Substitutions in a nanobody designed against an AMP-dependent ligase domain

The target is the AMP-dependent ligase C-terminal domain-containing protein from Thermalbibacter longus.

Target sequence: MGRVDDMFIVQGVNVFPSAVADVIASFKPRTTGEFQIRLPASGTRVDPPVPILVECGPQAGDLDELKRALQEAIRMKLIFRADVALVPQGELAPTGAMKRKVVVRADG

Starting nanobody, numbered sequentially along its chain: QVQLVESGGGLVQAGGSLRLSCAASGFTSSIEYTAWYRQAPGKEREWVAAIITIVGEPKYADSVKGRFTISRDNAKNTVYLQMNSLKPEDTAVYYCYVLVNRHYWGQGTQVTVSA

Structure prediction before any mutation:
């Protein structure tokens, strides 16, 4: 779910988390589609590269290649540089009572 | 050669503390995700704690929150698990796990907590 209050700006480009979600999902089943964008504590403007956690899927293959492919797809389609960190399947799914968050701010 | 070497396991009384270490060497790519897992006899291996390098924020299983602390020494390429207020339920073989270009597991170190 993409919310207007989750939008951020990278070097003049408006980025909605739903657009990031579409790119990540386009790599299924190499990814699970789960991801988190890690932003600073406050502010709409974000300096690249933007840290994005992406969950490996069951057919992830070569992870170095997957990381590079994800970063290139984001750069080409969304016009910003991301620093993709791949995490194991299940890492980003809610555990316990926690709601899933797509944008996570520092200290927040 | 890729190596993960765990140490610091042993026998301790309930309420005690242990510090586990995992020294990583031989990796050609950046280590992005480091975790500790544990496996008690007859049970499935379970996730305990993790660090995601680019954000540096630790995460913990509910069963260990407030008692265990994961940390990383980048200069030594070593990950630690500080285990306080140990309970008999924490008895398990503890495994270091690293995700880079593939999944890497250490050999495990035994932790035994006596009543």
């Amino acid at each position: 779910m993409g919310r207007v209050d989750d939008m951020f700006i990278v070097q003049g480009v408006n980025v909605f988390p739903s657009a990031v979600a579409d790119v990540i999902a386009s790599f299924k089943p190499r990814t699970t589609g789960e991801f988190q964008i890690r932003l600073p504590a406050s502010g709409t403007r974000v300096d690249p590269p933007v840290p994005i956690l992406v969950e490996c899927g069951p057919q992830a293959g070569d992870l170095d290649e997957l990381k590079r492919a994800l970063q290139e797809a984001i750069r080409m389609k969304l016009i910003f540089r991301a620093d993709v960190a791949l995490v194991p399947q299940g890492e980003l799914a809610p555990t316990g009572a926690m709601k899933r968050k797509v944008v996570v701010r520092a200290d927040g | 050669q890729v190596q993960l070497v765990e140490s610091g396991g042993g026998l301790v009384q309930a309420g005690g503390s242990l510090r586990l270490s995992c020294a990583a060497s031989g990796f050609t790519s950046s280590i992005e995700y480091t975790a500790w897992y544990r496996q008690a006899p007859g049970k499935e291996r379970e996730w305990v704690a993790a660090i995601i390098t680019i954000v540096g924020e630790p995460k913990y299983a509910d069963s260990v929150k407030g008692r265990f602390t994961i940390s990383r020494d980048n200069a030594k390429n070593t990950v630690y698990l500080q285990m306080n207020s140990l309970k008999p339920e924490d008895t398990a073989v503890y495994y270091c796990y690293v995700l880079v270009n593939r999944h890497y597991w250490g050999q495990g170190t035994q932790v035994t907590v006596s009543a």

Nothing here has been measured: all structures and all effects on binding are a model's predictions.

1. What does V55G do in the binder's CDR2? The variant scores below the starting design, which remains the incumbent, or best design so far. Val55 rests against the target's Arg38, and with glycine there the model cannot place the binder reliably. Losing that side chain, and perhaps loosening the loop, probably accounts for the drop.

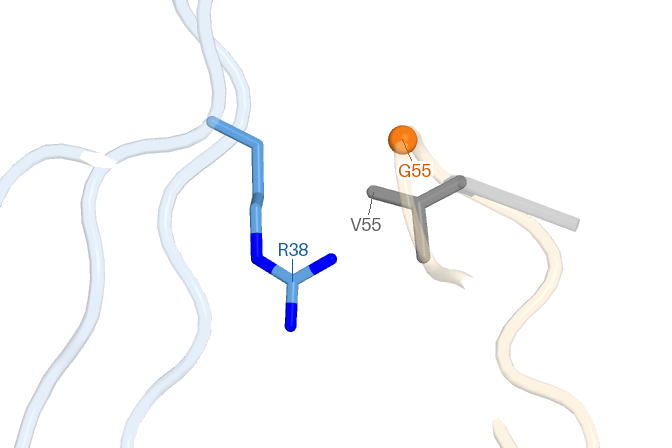
V55G near the target's Arg38, with the old side chain in gray, the new in orange and target residues in blue. Throughout, dashed lines are the polar contacts of just the one model drawn; the text goes by what most predictions agree on, which may be fewer bonds.

2. How do S29I, I52T, Y97W and L99I fare together, across all three CDRs? Computed binding goes down, and the variant is dropped. In the incumbent, Ser29 grazes the target's Asp64, while Ile52, Tyr97 and Leu99 between them cover the target's Leu53, Leu63, Val87 and Pro88. The variant has no dependable pose, and the loss cannot be assigned to any one substitution.

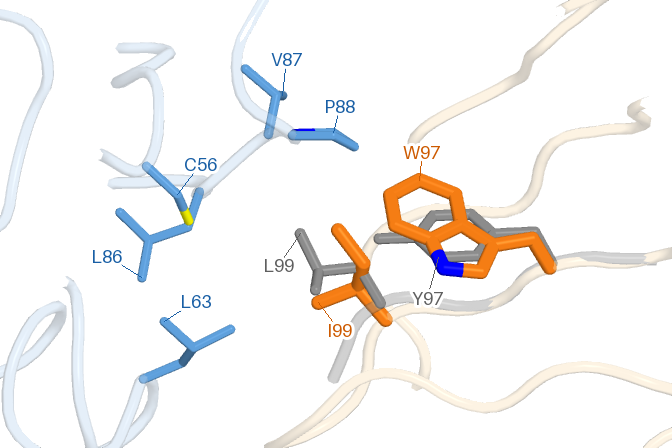
L99I and Y97W overlaid on the earlier design's pose, with the target's Leu63, Val87 and Pro88.

3. What is the effect of Y33L in CDR1? Predicted affinity decreases, so tyrosine stays. The binder's Tyr33 lies against the target's Val87, Pro88 and Glu91 and hydrogen-bonds to that glutamate. Leucine is hydrophobic but lacks both the broad ring and the hydroxyl, which may be why the binding mode becomes uncertain.

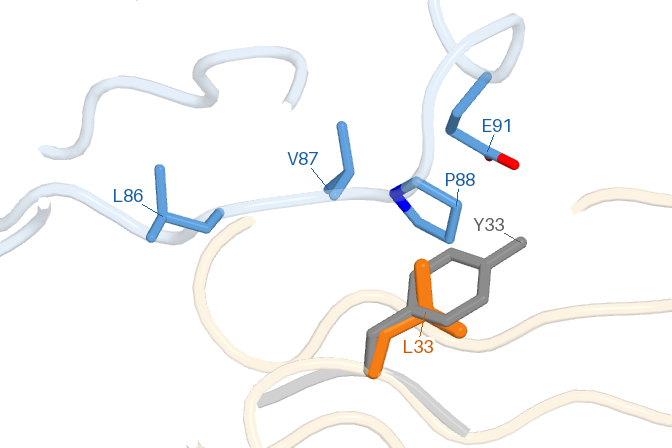
Y33L overlaid on the earlier design's pose, beside the target's Val87, Pro88 and Glu91.

4. What about I52T on its own, in CDR2? This variant is less likely to bind, by the model, and is set aside. The binder's Ile52 contacts Leu53 and Val87 on the target's strands. Threonine keeps the branched shape but is smaller and more polar, presumably a poorer match for these greasy neighbors, and no clear pose emerges.

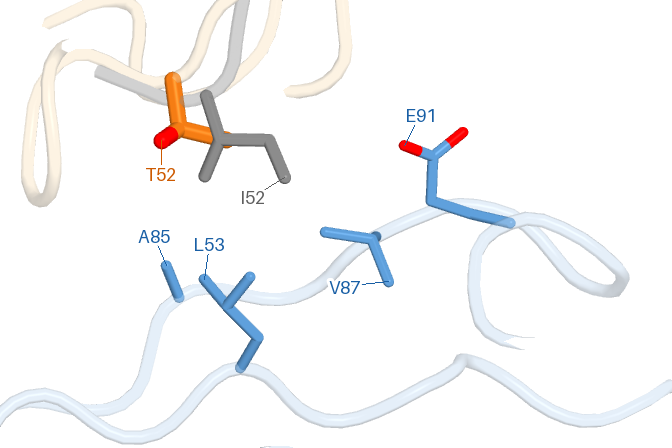
I52T with the target's Leu53, Ala85 and Val87.

5. How does I54W in the same loop compare? It scores below the incumbent, which keeps its isoleucine. The binder's Ile54 nestles against the target's Pro51, Leu53 and Ala85. Tryptophan may be too bulky for that spot, though its modelled placement is too uncertain to confirm a clash.

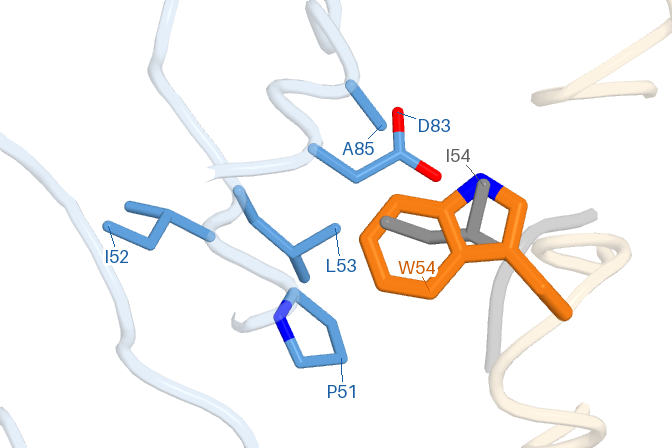
I54W among the target's Pro51, Leu53 and Ala85.

6. What happens with N101I in CDR3? The substitution is computed to be unfavorable and is not kept. The binder's Asn101 only brushes Leu63 and Asp64 on a target helix, so its contacts do little to explain why the variant lacks a settled pose. Isoleucine might restrict a backbone shape that asparagine allows.

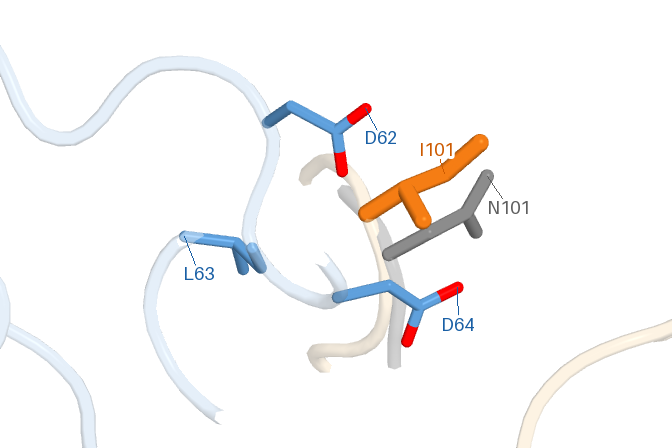
N101I near the target's Asp62, Leu63 and Asp64.

7. How does the model respond to V100S, next door in CDR3? Computed binding goes up, and the variant becomes the incumbent. Valine and serine alike hardly reach the target's Leu63, but the binder's Asn101 now makes a backbone-to-backbone hydrogen bond with that residue. The benefit seems indirect, with a smaller side chain letting the loop settle against the target's helix.

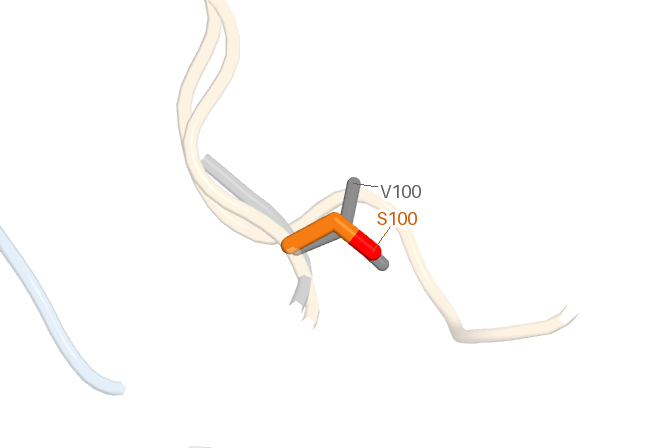
V100S, with no target residue close enough to be drawn.

8. What does L99I alone do in CDR3? Predicted affinity is essentially unchanged, and the incumbent stands. Like the binder's Leu99, isoleucine covers the target's Val87 and Pro88, but it exchanges the target's Leu63 for Leu86. The binder's His103 takes up contact with Leu63, and its Lys59 regains a hydrogen bond to the backbone of the target's Glu91. The rearrangement appears to be an even trade.

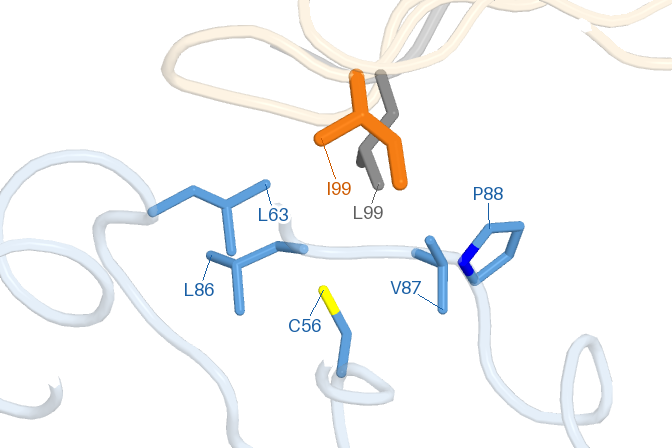
L99I with the target's Leu63, Leu86, Val87 and Pro88.

9. And L99E at the same position? The variant scores far below the incumbent and is discarded. The binder's Leu99 sits among the target's nonpolar Leu63, Val87 and Pro88, and with glutamate the model finds no convincing pose. Since isoleucine is tolerated, the likely problem is burying a charge in a hydrophobic patch.

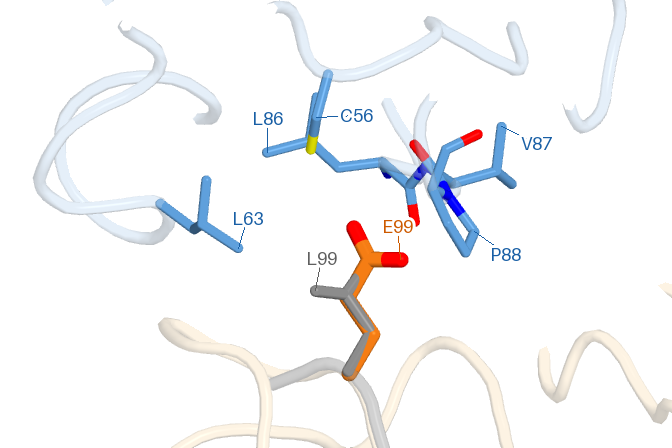
L99E overlaid on the earlier design's pose, with the target's Leu63, Val87 and Pro88.

10. Where does S100R leave the design? Computed binding goes down, so the binder keeps Ser100. Arginine skims the target's Leu63 and Asp64 without forming a salt bridge. Meanwhile two hydrogen bonds disappear, from the binder's Ser29 to the target's Asp64 and from the backbone of the binder's Asn101 to the target's Leu63. The long side chain may unsettle the fit along this helix.

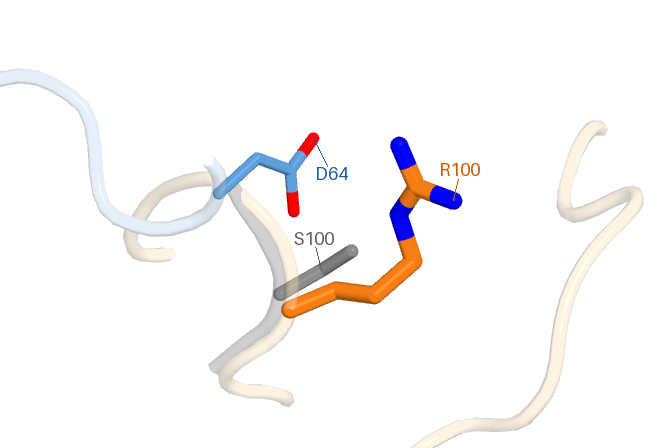
S100R beside the target's Asp64.

11. What comes of combining S29P, E32D and Y33I in CDR1 with Y97L in CDR3? Predicted affinity decreases sharply, and none is carried forward. The incumbent's Ser29 hydrogen-bonds to the target's Asp64, its Glu32 pairs with the target's Lys67, and both its tyrosines lean on the target's Pro88. The variant, which has no reliable pose, gives up a serine hydroxyl and two aromatic rings, but the cost of each substitution cannot be separated.

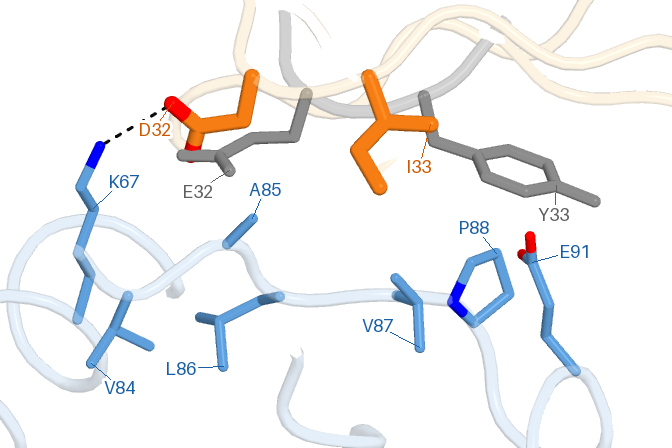
Y33I and E32D with the target's Lys67, Val87, Pro88 and Glu91.

12. How does S30L in CDR1 fare? It scores about level with the incumbent, which stays in place. Both serine and leucine make only glancing contact with the target's Lys67. The added hydrophobic bulk apparently finds little to bury at this edge of the interface.

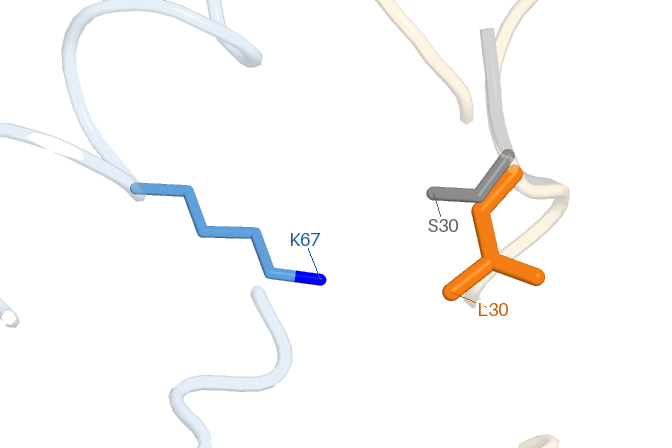
S30L near the target's Lys67.

13. What does E32D do by itself in CDR1? It is computed to be favorable and becomes the incumbent. The binder's Asp32 keeps the salt bridge that glutamate makes with the target's Lys67, and adds contact with the target's Ala85 and a hydrogen bond to the backbone of its Leu86. The binder's Ser30 also gains a hydrogen bond to that lysine. One methylene shorter, the acid seems well placed to engage helix and strand at once.

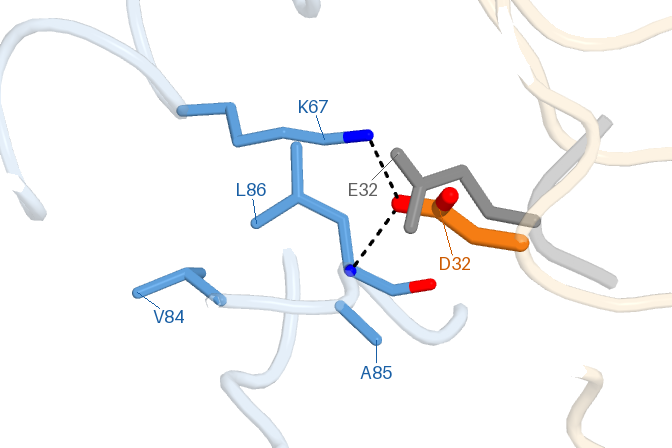
E32D with the target's Lys67, Ala85 and Leu86.

14. What is the result of I54D in CDR2? By the model, the variant is much less likely to bind, and it is rejected. The binder's Ile54 covers the target's Pro51, Leu53 and Ala85, whereas aspartate brings a negative charge close to the target's Asp83. Repulsion probably compounds the loss of hydrophobic packing.

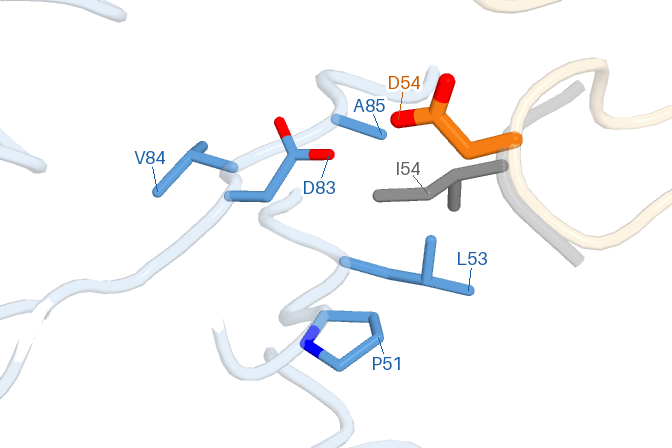
I54D with the target's Pro51, Leu53, Asp83 and Ala85.

15. How do S29D, Y33S, V55G and L99F work as a set? Computed binding goes down steeply, leaving the incumbent in place. The substitutions strip away the binder's Tyr33 ring and Val55 side chain, put an acid where its Ser29 bonds to the target's Asp64, and enlarge its Leu99 beside the target's Val87 and Pro88. No trustworthy pose results. V55G is computed to be unfavorable alone, but the others' shares are unknown.

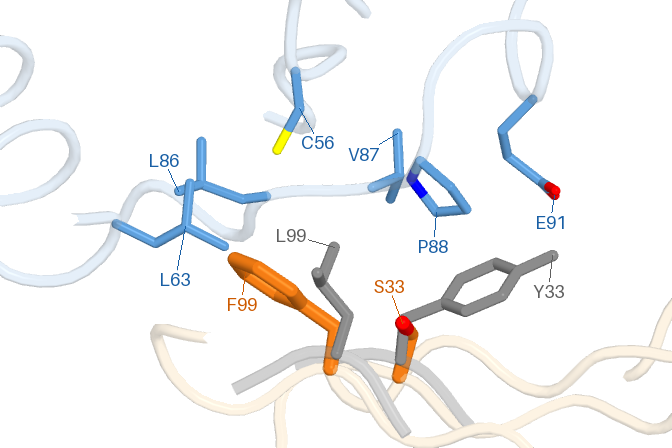
L99F and Y33S overlaid on the earlier design's pose, with the target's Leu63, Val87, Pro88 and Glu91.

16. What about S30M in CDR1 with L99I, S100G and R102G in CDR3? Predicted affinity holds roughly steady, and the incumbent is retained. The binder's Met30 lacks serine's hydrogen bond to the target's Lys67. Its Ile99 keeps the target's Leu86, Val87 and Pro88, while its His103 again takes over the target's Leu63. Both glycines stay at the fringe of the interface. Small gains and losses may be cancelling.

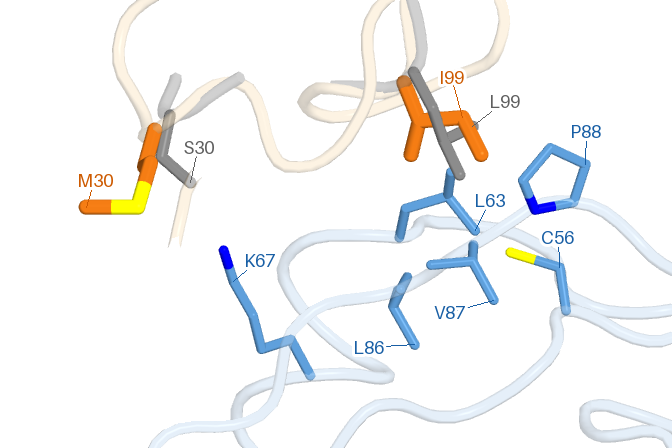
L99I and S30M with the target's Leu63, Lys67, Leu86, Val87 and Pro88.

17. How does T53V in CDR2 compare? The variant scores above the incumbent and replaces it. Neither threonine nor valine at this binder position touches the target consistently. Elsewhere, the binder's Asp32 gains packing against the target's Leu86, while its Ile52 loses the target's Val87. These shifts do not clearly explain the gain, which may come from the shape of the loop.

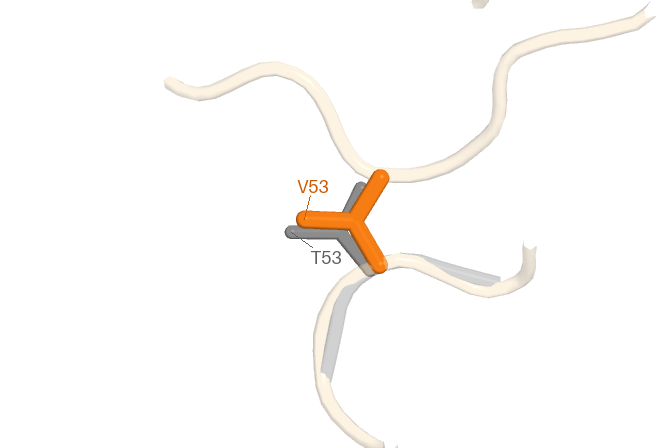
T53V, with no target residue near enough to be shown.

18. What follows from T34M in CDR1, I54L and P58T in CDR2, and L99I in CDR3? Predicted affinity increases, and all four are kept. Binder positions 34 and 58 make no lasting target contact before or after. The binder's Leu54 meets the target's Pro51, Asp83 and Ala85, just as isoleucine does in the incumbent. Its Ile99 releases the target's Leu63, and its His103 now lies against both that leucine and the target's Cys56. The extra packing may help, but no single substitution can be credited, and L99I alone is about neutral in variant 8.

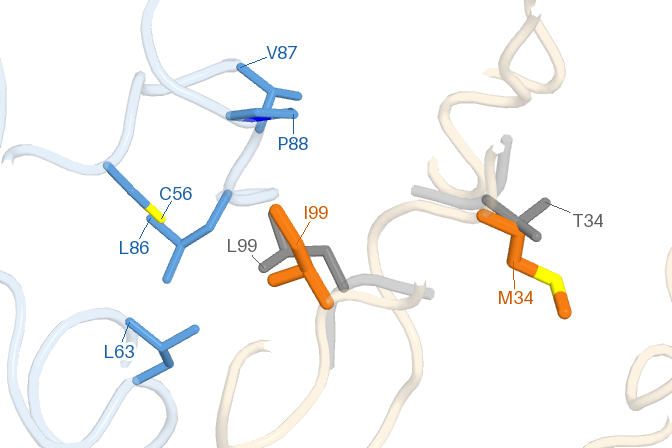
L99I and T34M with the target's Cys56, Leu63, Leu86, Val87 and Pro88.

The best design overall is variant 18, which carries E32D, T34M, T53V, I54L, P58T, L99I and V100S. It scores far above the starting design, and its interface is predicted with confidence.

Final nanobody: QVQLVESGGGLVQAGGSLRLSCAASGFTSSIDYMAWYRQAPGKEREWVAAIIVLVGETKYADSVKGRFTISRDNAKNTVYLQMNSLKPEDTAVYYCYVISNRHYWGQGTQVTVSA

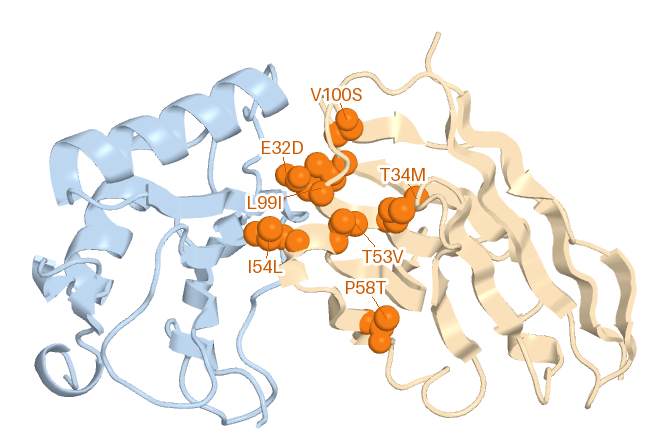
The final complex, with the target in pale blue, the binder in pale orange and side chains that differ from the start as orange spheres.

The predictions favor a binder that covers the target's hydrophobic strand surface with medium-sized aliphatic side chains. That means Ile52 against the target's Leu53, isoleucine or leucine at 54 against its Pro51 and Ala85, and leucine or isoleucine at 99 against its Leu86, Val87 and Pro88. The binder's Tyr33 and Tyr97 add rings at the target's Pro88, and its His103 covers the target's Cys56 and Leu63.

Around that core, the model favors matched polar partners. The binder's short acid Asp32 reaches both the target's Lys67 and the backbone of its Leu86. The binder's Tyr33 and Lys59 engage the target's Glu91, and its Val55 and Glu57 meet the target's Arg38, although Glu57 and Lys59 are never varied. Along the target's helix, serine at binder position 100 appears to let the Asn101 backbone bond to the target's Leu63. The binder's Ser29 and Ser30 bond to the target's Asp64 and Lys67, though position 30 tolerates change. Away from direct contact, valine is preferred to threonine at binder position 53.

Above all, the predictions argue against acids at binder positions 54 and 99. They also disfavor tryptophan at 54, arginine at 100, isoleucine at 101, and smaller replacements for Tyr33, Ile52 or Val55.